# Seminar notes: a minibinder for a predicted nucleotidyltransferase, mutant by mutant

The target is a predicted nucleotidyltransferase from Eubacteriales, and the sequence shown may be one domain of it.

Target sequence: MDVIIEKIIQYFAGNNQISAVYLFGSAAKNLMGPKSDIDIAVLFETKVKSKMKRFDFILSAGIDLENIVGRPFDVVDILEAPLVLQHQILKTGKLLVENNRLARINFEVSSRRQYFDMLPLYTARNKNILQKFRG

Starting binder: MRTEEEIKELAFLLAAPGYAAGNPPDRETFKKFKREYREIIEELRNGTYKKDPELLKKYEEIIKSQ

Computed backbone of the complex, before any changes:
């Protein structure tokens, strides 16, 4: 695991288009099986506005890292992930790369705020489902 | 003659039209899009794309209108 983490850090370190990289999923929880994918999330710099260019990069990164490490990678653009997945990554994941501390902190604050703003809506909807089921 | 930038844009639209429109997919759907994107890139480079030629033509017209 330490060698794998080092190779991930080296791949992303100093890339001025990447603000941060997180390890998440089974690898971050030390629950990896021999066939588990390595899950990483990438936070792009705000200047990288094209969804197509971000998509192309995460595809290329997944291929490159698989060749380097010898295991499949699942690379996620965290800005495009649903808020629930963002919350899970930030709650249980590990920060591996921080090329831009201010951008990372601003993203995490914003993501956490948006997630908690949505919680009352989800709670009200779940109560309605339970009432229908019990009635 | 398609440029590499046009090929990538066409492949993105063909593989992931909902994602291009701003609808974030779940994780498994996103993996499918990444796989299809790679495949379509190669098919467009080699001139072997045949899955939906009418949709390809439509997206080319949209890209040219920009």
């Amino acid at each position: 695991m330490d060698v794998i983490i080092e190779k991930i850090i080296q791949y992303f370190a100093g890339n001025n288009q990447i603000s941060a990289v997180y390890l998440f999923g089974s690898a971050a929880k030390n629950l990896m099986g021999p066939k588990s994918d390595i899950d990483i999330a990438v936070l792009f710099e705000t200047k990288v506005k094209s969804k197509m260019k971000r998509f192309d990069f995460i595809l290329s990164a997944g291929i490159d890292l698989e060749n380097i490490v010898g295991r499949p990678f699942d690379v996620v653009d965290i800005l495009e992930a649903p808020l629930v997945l963002q919350h899970q990554i930030l709650k249980t994941g590990k920060l591996l790369v921080e090329n831009n501390r201010l951008a990372r902190i601003n993203f995490e604050v914003s993501s956490r705020r948006q997630y908690f703003d949505m919680l009352p809506l989800y709670t009200a909807r779940n109560k309605n489902i339970l009432q229908k089921f019990r009635g | 003659m398609r440029t590499e930038e046009e090929i990538k844009e066409l492949a993105f639209l063909l593989a992931a039209p909902g994602y291009a429109a701003g609808n974030p997919p779940d994780r498994e759907t996103f993996k499918k899009f990444k796989r299809e994107y790679r495949e379509i890139i190669e098919e467009l480079r080699n001139g072997t794309y045949k899955k939906d030629p009418e949709l390809l033509k439509k997206y080319e017209e949209i890209i040219k209108s920009q």

Every structure here is a computed model, and every effect on binding comes from a calculated interface score, not from an experiment.

1. The first mutant carries two substitutions in the binder's first helix: lysine 8 to leucine and phenylalanine 12 to methionine. Together they are predicted to impair binding, so the working design remains the starting sequence. One swaps a positive charge for a greasy side chain, and the other swaps an aromatic ring for a flexible chain. Neither the starting design nor this mutant settles into a trustworthy placement on the target, so there are no contacts to explain the result, and the two effects can't be separated.

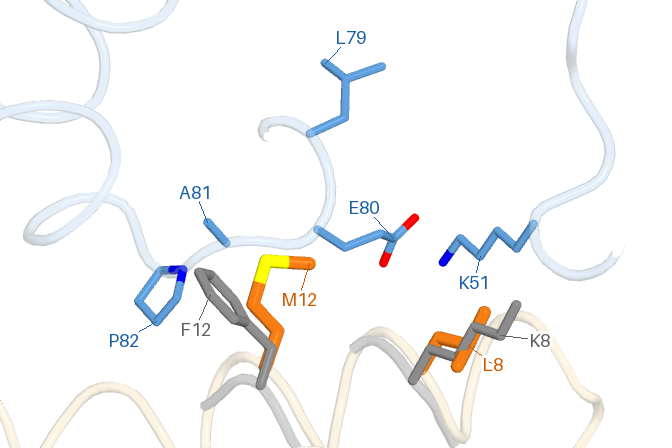
Lysine 8 to leucine and phenylalanine 12 to methionine, old side chains gray and new ones orange, with the target's Lys51, Leu79, Glu80, Ala81 and Pro82 in blue and the old binder laid onto the new pose. Here and below, any dashes link polar atoms that lie close in one sampled model; the text counts only contacts that most of the models share.

2. Next comes a single substitution in the third helix, phenylalanine 33 to valine. It is predicted to improve binding, and the valine is carried forward. The starting model gave no dependable contacts for Phe33. In the new one the binder takes up a clear position, and Val33 rests against the target's Phe55. Perhaps the smaller side chain, still apolar, fits better beside that ring, though with no earlier pose to compare, this is only an inference.

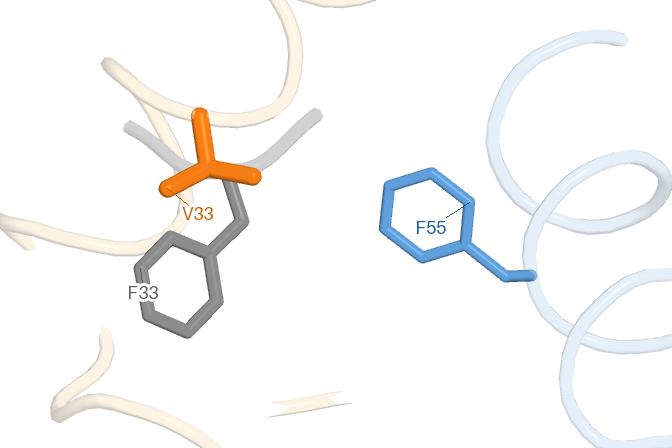
Phenylalanine 33 to valine, old side chain gray and new one orange, with the target's Phe55 in blue.

3. This mutant pairs tyrosine 19 to asparagine, in the second helix, with lysine 31 to arginine, in the third. The modelled interaction gets weaker, and the working design keeps Tyr19 and Lys31. In that design Tyr19 lies against the target's Phe55 and Glu80, while Lys31 forms a salt bridge with the target's Asp37. The mutant's model supports neither contact. Asparagine lacks the aromatic ring, which may matter beside Phe55. Arginine keeps the positive charge, so charge alone doesn't account for any loss at position 31, and the pair leaves the blame undivided.

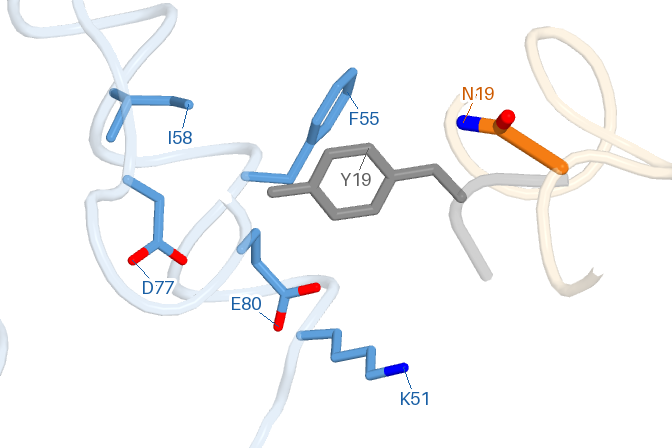
Tyrosine 19 to asparagine, old side chain gray and new one orange, laid onto the earlier design's pose, with the target's Lys51, Phe55, Ile58, Asp77 and Glu80 in blue.

4. Now lysine 8 to arginine, alone, in the first helix. Predicted binding is weaker, and lysine stays. Lys8 sits against the target's Asp56 and forms a salt bridge with it. Arginine is also positively charged, yet the mutant's model offers no reliable contact here. The difference must lie in something other than net charge; arginine's larger head group may suit the spot less well, but the contacts don't settle it.

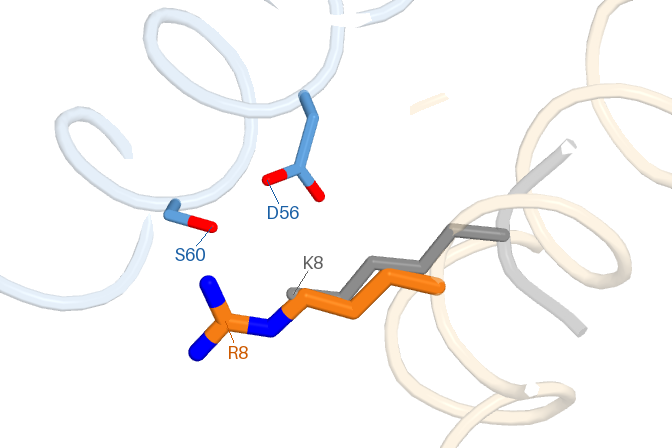
Lysine 8 to arginine, old side chain gray and new one orange, with the target's Asp56 and Ser60 in blue.

5. In the third helix, tyrosine 37 to phenylalanine removes one hydroxyl group and leaves the ring. The substitution is predicted to impair binding, so Tyr37 is retained. In the working design its side chain lies against the target's Phe55 and Leu59 and makes a hydrogen bond to the target's Asp56. Phenylalanine could still offer the greasy surface, but it can't make that hydrogen bond. Losing this polar partner for Asp56 is the likely reason, although the mutant's model is too unsettled to show what replaces it.

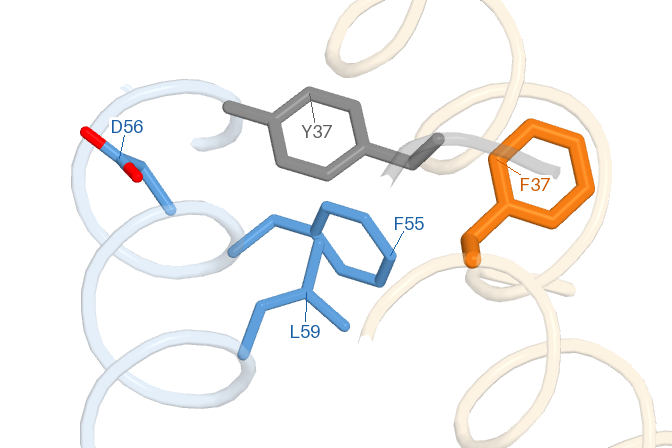
Tyrosine 37 to phenylalanine, old side chain gray and new one orange, with the target's Phe55, Asp56 and Leu59 in blue.

6. Alanine 21 to serine is a small change in the second helix, adding a single hydroxyl. The modelled interaction becomes weaker, and alanine remains in the working design. Ala21 only grazes the target's Lys51, and no dependable contact is seen for the serine. So slight a contact doesn't explain the result. An added polar group may be unwelcome here, but that is a guess.

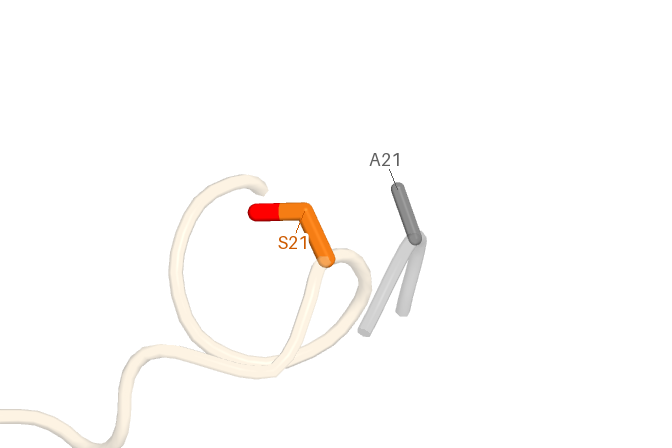
Alanine 21 to serine, old side chain gray and new one orange, with no target residue close enough to be drawn.

7. Alanine 16 to tryptophan places the largest natural side chain in the loop after the first helix. Predicted binding is much weaker, and the working design is unchanged. Ala16 makes only a glancing contact with the target's Phe55. One might hope that a big aromatic group would build on it, but the modelled placement becomes unreliable instead. Sheer bulk is the probable difficulty: the small alanine can sit near Phe55 without demanding space.

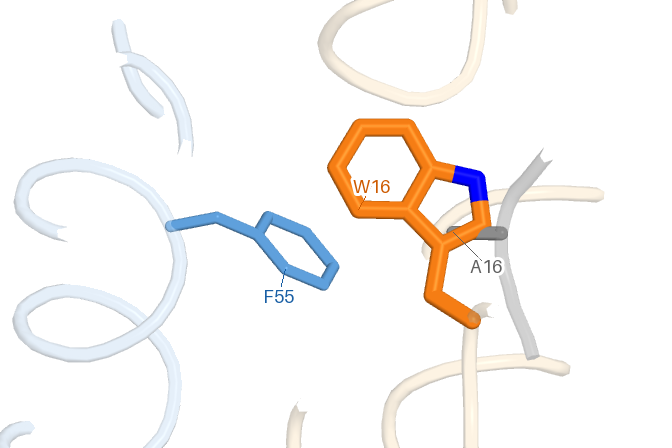
Alanine 16 to tryptophan, old side chain gray and new one orange, with the target's Phe55 in blue.

8. Two aromatic residues of the third helix change together: phenylalanine 30 to arginine and tyrosine 37 to lysine. The mutant is predicted to impair binding severely, and both aromatics are kept. Phe30 lies against the target's Phe55 and Ile58. Tyr37 touches Phe55 and Leu59 and hydrogen-bonds to Asp56. None of these contacts is supported in the mutant. Replacing two rings with two charged chains probably costs apolar contact, but the pair can't tell us which substitution does the harm.

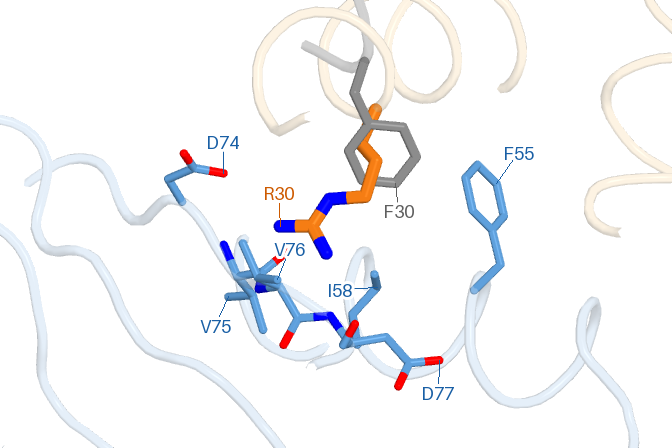
Phenylalanine 30 to arginine, old side chain gray and new one orange, laid onto the earlier design's pose, with the target's Phe55, Ile58, Asp74, Val75, Val76 and Asp77 in blue.

9. Positions 19 and 31 return with new partners: tyrosine 19 to valine and lysine 31 to tyrosine. The modelled interaction is far weaker, so the working design again keeps the originals. Tyr19's contacts with the target's Phe55 and Glu80 are no longer supported, nor is Lys31's salt bridge with the target's Asp37. Valine is apolar but has no ring, and tyrosine has no positive charge to offer Asp37. Either loss could contribute, and the double substitution doesn't separate them.

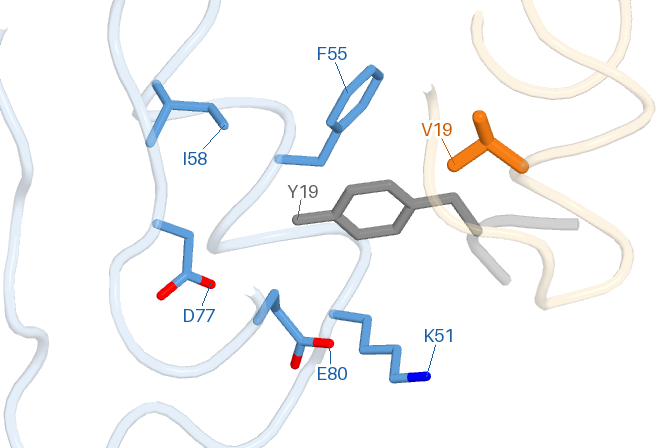
Tyrosine 19 to valine, old side chain gray and new one orange, with the target's Lys51, Phe55, Ile58, Asp77 and Glu80 in blue.

10. Lysine 34 to glutamine, in the third helix, trades a charged side chain for a neutral polar one. It is predicted to improve binding, and glutamine joins the working design. Lys34 rested against the target's Leu59; Gln34 reaches both Leu59 and Phe55. Nearby, Tyr37 gains contact with the target's Asp56, while Arg38 gives up its contact with Ile63. A neutral side chain is plausibly easier to accommodate beside these two apolar residues than a charged one.

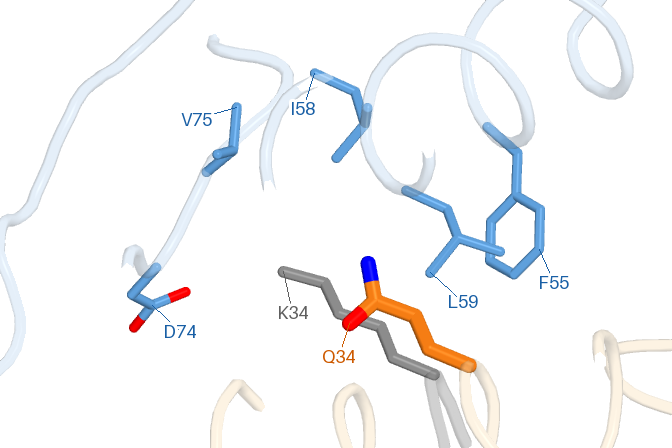
Lysine 34 to glutamine, old side chain gray and new one orange, with the target's Phe55, Ile58, Leu59, Asp74 and Val75 in blue.

11. The same position is tested with an aromatic residue, glutamine 34 to phenylalanine. Predicted binding is weaker, and glutamine stays. This happens even though the contact list grows: Phe34 keeps the target's Phe55 and Leu59 and adds Ile58, while Arg38 regains Ile63. The contacts therefore don't explain the loss. Phenylalanine is bulkier and cannot hydrogen-bond through its side chain, and either property might count against it, but the model doesn't say which.

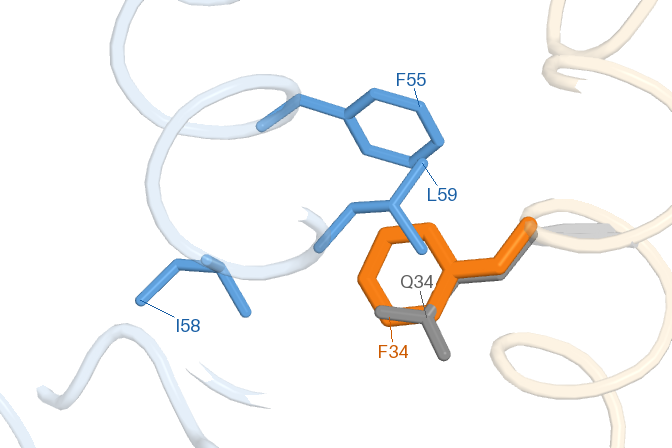
Glutamine 34 to phenylalanine, old side chain gray and new one orange, with the target's Phe55, Ile58 and Leu59 in blue.

12. Phenylalanine 30 to lysine puts a positive charge where the third helix had a ring. The substitution is predicted to improve binding, and Lys30 enters the working design. Phe30's contacts with the target's Phe55 and Ile58 disappear. In exchange, Lys30 forms a salt bridge with the target's Asp74 and a hydrogen bond to the backbone of Val75. Elsewhere, Lys8 gains Met52, Tyr19 gains Lys51 and Arg38 gains Ile63. The likely benefit is opposite charge meeting Asp74. Arginine at this position came with a change at Tyr37, so that earlier result doesn't contradict this one.

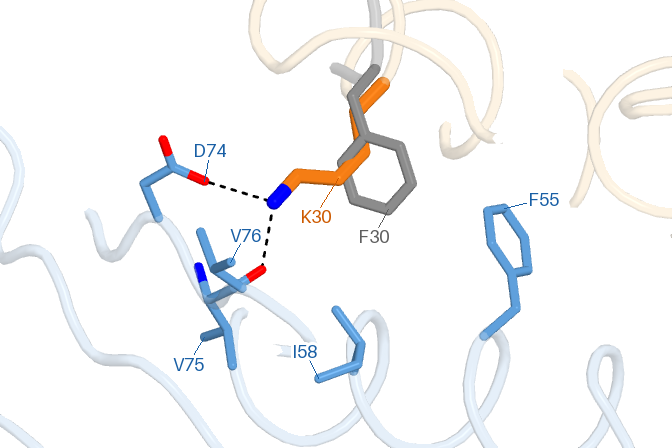
Phenylalanine 30 to lysine, old side chain gray and new one orange, with the target's Phe55, Ile58, Asp74, Val75 and Val76 in blue.

13. Alanine 21 to glycine, in the second helix, is combined with arginine 38 to histidine, in the third. Together they make the modelled interaction much weaker, and neither is kept. Ala21 merely skims the target's Lys51, whereas Arg38 lies along the target's Leu59 and Ile63. The mutant has no dependable contact at either site. Glycine tends to loosen helices, and histidine offers a shorter side chain than arginine; both are possible causes, and the pair doesn't choose between them.

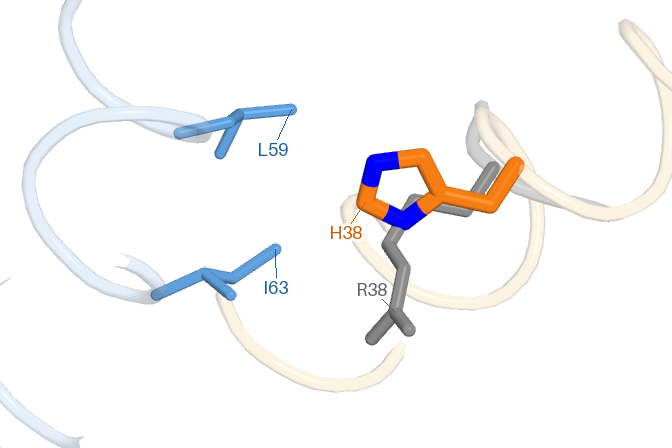
Arginine 38 to histidine, old side chain gray and new one orange, with the target's Leu59 and Ile63 in blue.

14. Phenylalanine 12 to methionine is now tried on its own. It is predicted to impair binding severely, and Phe12 holds its place. In the working design this first-helix residue sits against the target's Lys51, Met52 and Phe55. Methionine is also apolar, but the mutant's model no longer supports those contacts. The missing aromatic ring is the natural suspect.

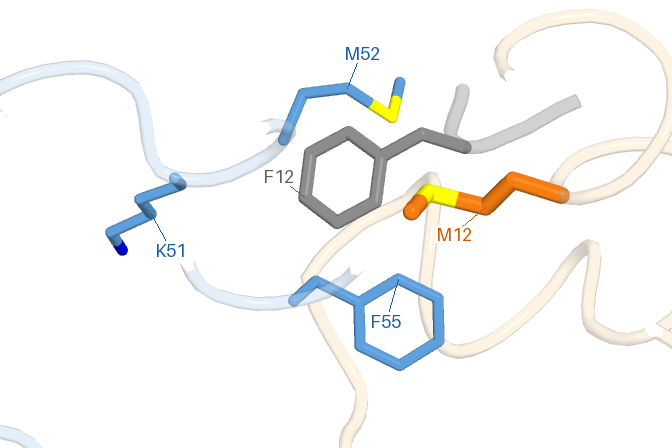
Phenylalanine 12 to methionine, old side chain gray and new one orange, with the target's Lys51, Met52 and Phe55 in blue.

15. Phenylalanine 12 to tyrosine keeps the ring and adds a hydroxyl. Predicted binding is again much weaker, and the working design is unaltered. Tyr12 touches the same three target residues, Lys51, Met52 and Phe55, so its own contacts don't reveal the problem. Elsewhere, the binder's Tyr19 loses Lys51, and its Arg27 trades the target's Phe24 for Asp74. The extra polar group may be poorly placed in this largely apolar spot.

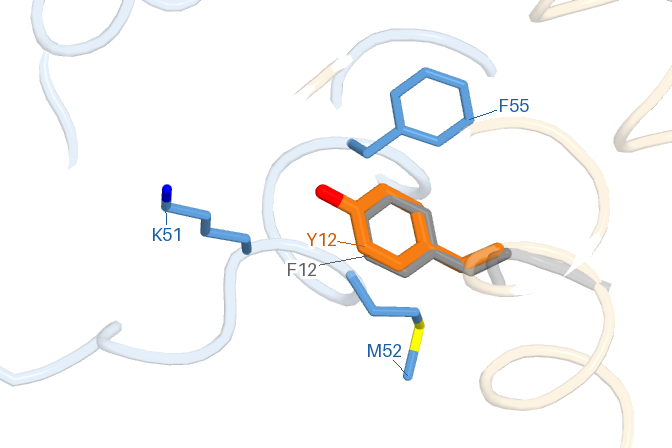
Phenylalanine 12 to tyrosine, old side chain gray and new one orange, with the target's Lys51, Met52 and Phe55 in blue.

16. Glutamate 9 to tyrosine replaces a negative charge in the first helix with an aromatic ring. The modelled interaction gets weaker, and glutamate remains. Both side chains rest against the target's Met52, so the listed contacts don't distinguish them. Losing a negative charge near the target's Lys51 and Lys53 might matter, though the model shows no salt bridge from Glu9 to either.

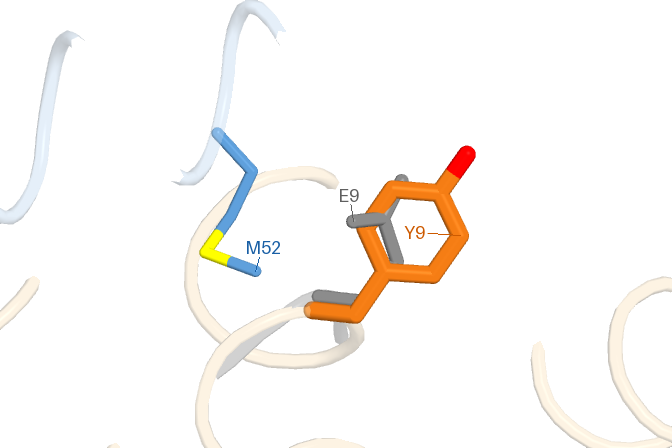
Glutamate 9 to tyrosine, old side chain gray and new one orange, with the target's Met52 in blue.

17. Two leucines arrive together: arginine 38 to leucine, in the third helix, and proline 53 to leucine, in the fourth. The mutant is predicted to improve binding, and both substitutions are carried forward. Arg38 lay against the target's Leu59 and Ile63; Leu38 keeps only Leu59. Position 53 has no lasting contact with the target before or after. An apolar side chain suits Leu59, which may help, but the benefit can't be assigned to either leucine alone.

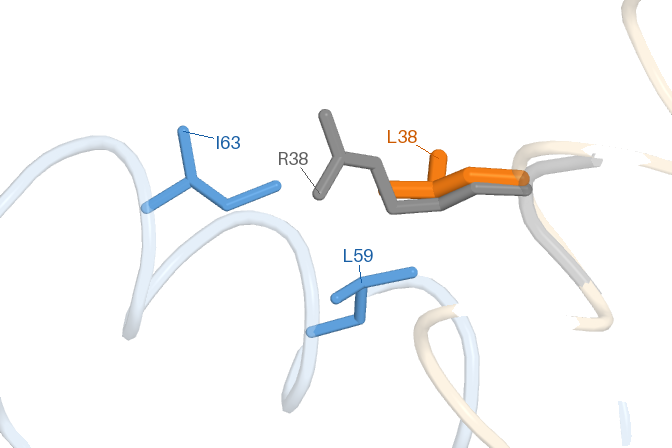
Arginine 38 to leucine, old side chain gray and new one orange, with the target's Leu59 and Ile63 in blue.

18. Phenylalanine 12 to leucine tests another apolar side chain without a ring. It is predicted to impair binding severely, and phenylalanine stays. The contacts with the target's Lys51, Met52 and Phe55 are not supported in the mutant. Like methionine, leucine is greasy but not aromatic, which again suggests that the ring itself matters here.

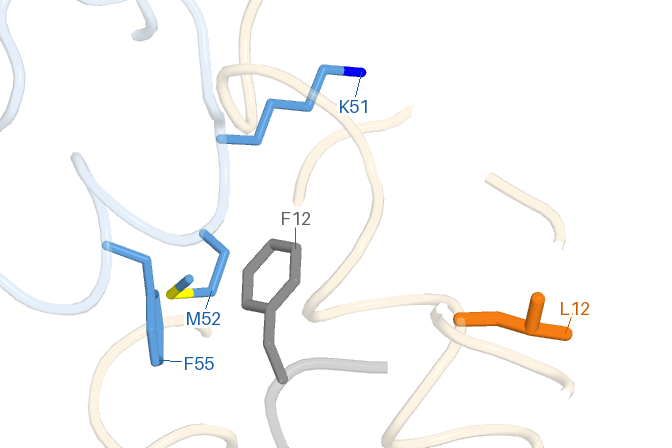
Phenylalanine 12 to leucine, old side chain gray and new one orange, laid onto the earlier design's pose, with the target's Lys51, Met52 and Phe55 in blue.

19. Glutamine 34 to lysine restores the original residue in the updated background. Predicted binding is far weaker, and glutamine is kept. Lys34 holds on to the target's Leu59 but loses Phe55. Farther away, Arg27 loses contact with the target's Phe24 and its salt bridge with Asp39, and Lys31 loses its salt bridge with Asp37. A charged chain again appears less suited to this apolar patch, and perhaps an extra positive charge beside Lys30 and Lys31 adds to the cost.

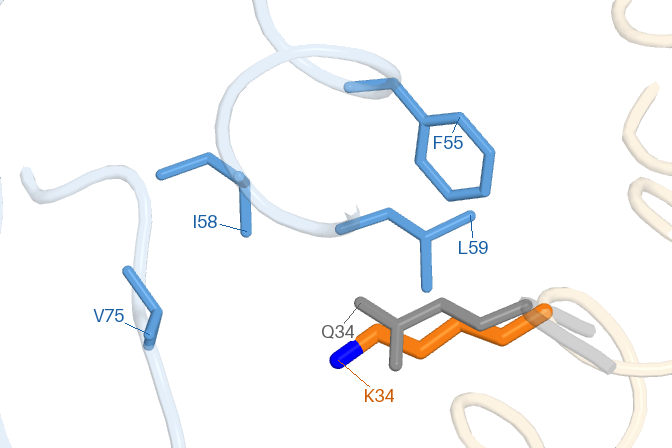
Glutamine 34 to lysine, old side chain gray and new one orange, with the target's Phe55, Ile58, Leu59 and Val75 in blue.

The best design overall is therefore the mutant from paragraph 17, which carries Lys30, Val33, Gln34, Leu38 and Leu53. Its predicted binding is far stronger than that of the starting design.

Final binder: MRTEEEIKELAFLLAAPGYAAGNPPDRETKKKVQREYLEIIEELRNGTYKKDLELLKKYEEIIKSQ

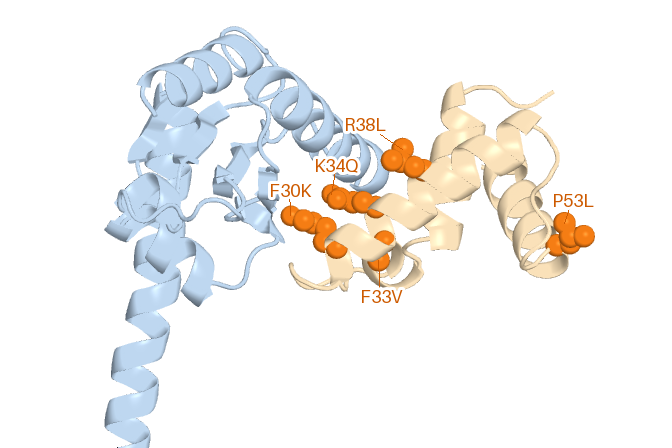
The whole final complex, with the target pale blue, the binder pale orange, and the side chains that differ from the start shown as orange spheres.

What does this target want from a binder? The predictions favor an apolar center ringed by well-matched charges. At the center is the target's Phe55, with Met52 and Leu59 close by. Position 12 calls for phenylalanine: methionine, leucine and tyrosine each fare much worse there. Position 33 favors valine over phenylalanine, and position 34 favors neutral glutamine over both lysine and phenylalanine. Tyrosine suits position 37, where its ring meets Phe55 and Leu59 and its hydroxyl serves Asp56.

Around that center, the target's acidic residues favor positive partners. Lys8 pairs with Asp56, and arginine is a poorer substitute. Lys30 pairs with Asp74, Lys31 with Asp37, and Arg27 with both Asp39 and Asp74. Glu5 offers the opposite charge to the target's Lys53. Arg27 and Glu5 were never varied, so their importance is inferred from contacts alone.

Some lessons stay provisional. Tyr19 and Lys31 look valuable, but they were only ever changed together. Leu38 appears favorable, but it arrived with Leu53.

As for what to avoid, the predictions disfavor bulk at Ala16, even a small polar addition at Ala21, and tyrosine in place of Glu9. More broadly, they don't reward aromatic residues for their own sake: Phe12 and Tyr37 earn their places, while lysine and valine do better than phenylalanine at positions 30 and 33. Nor is a longer contact list a guarantee, as phenylalanine at position 34 shows.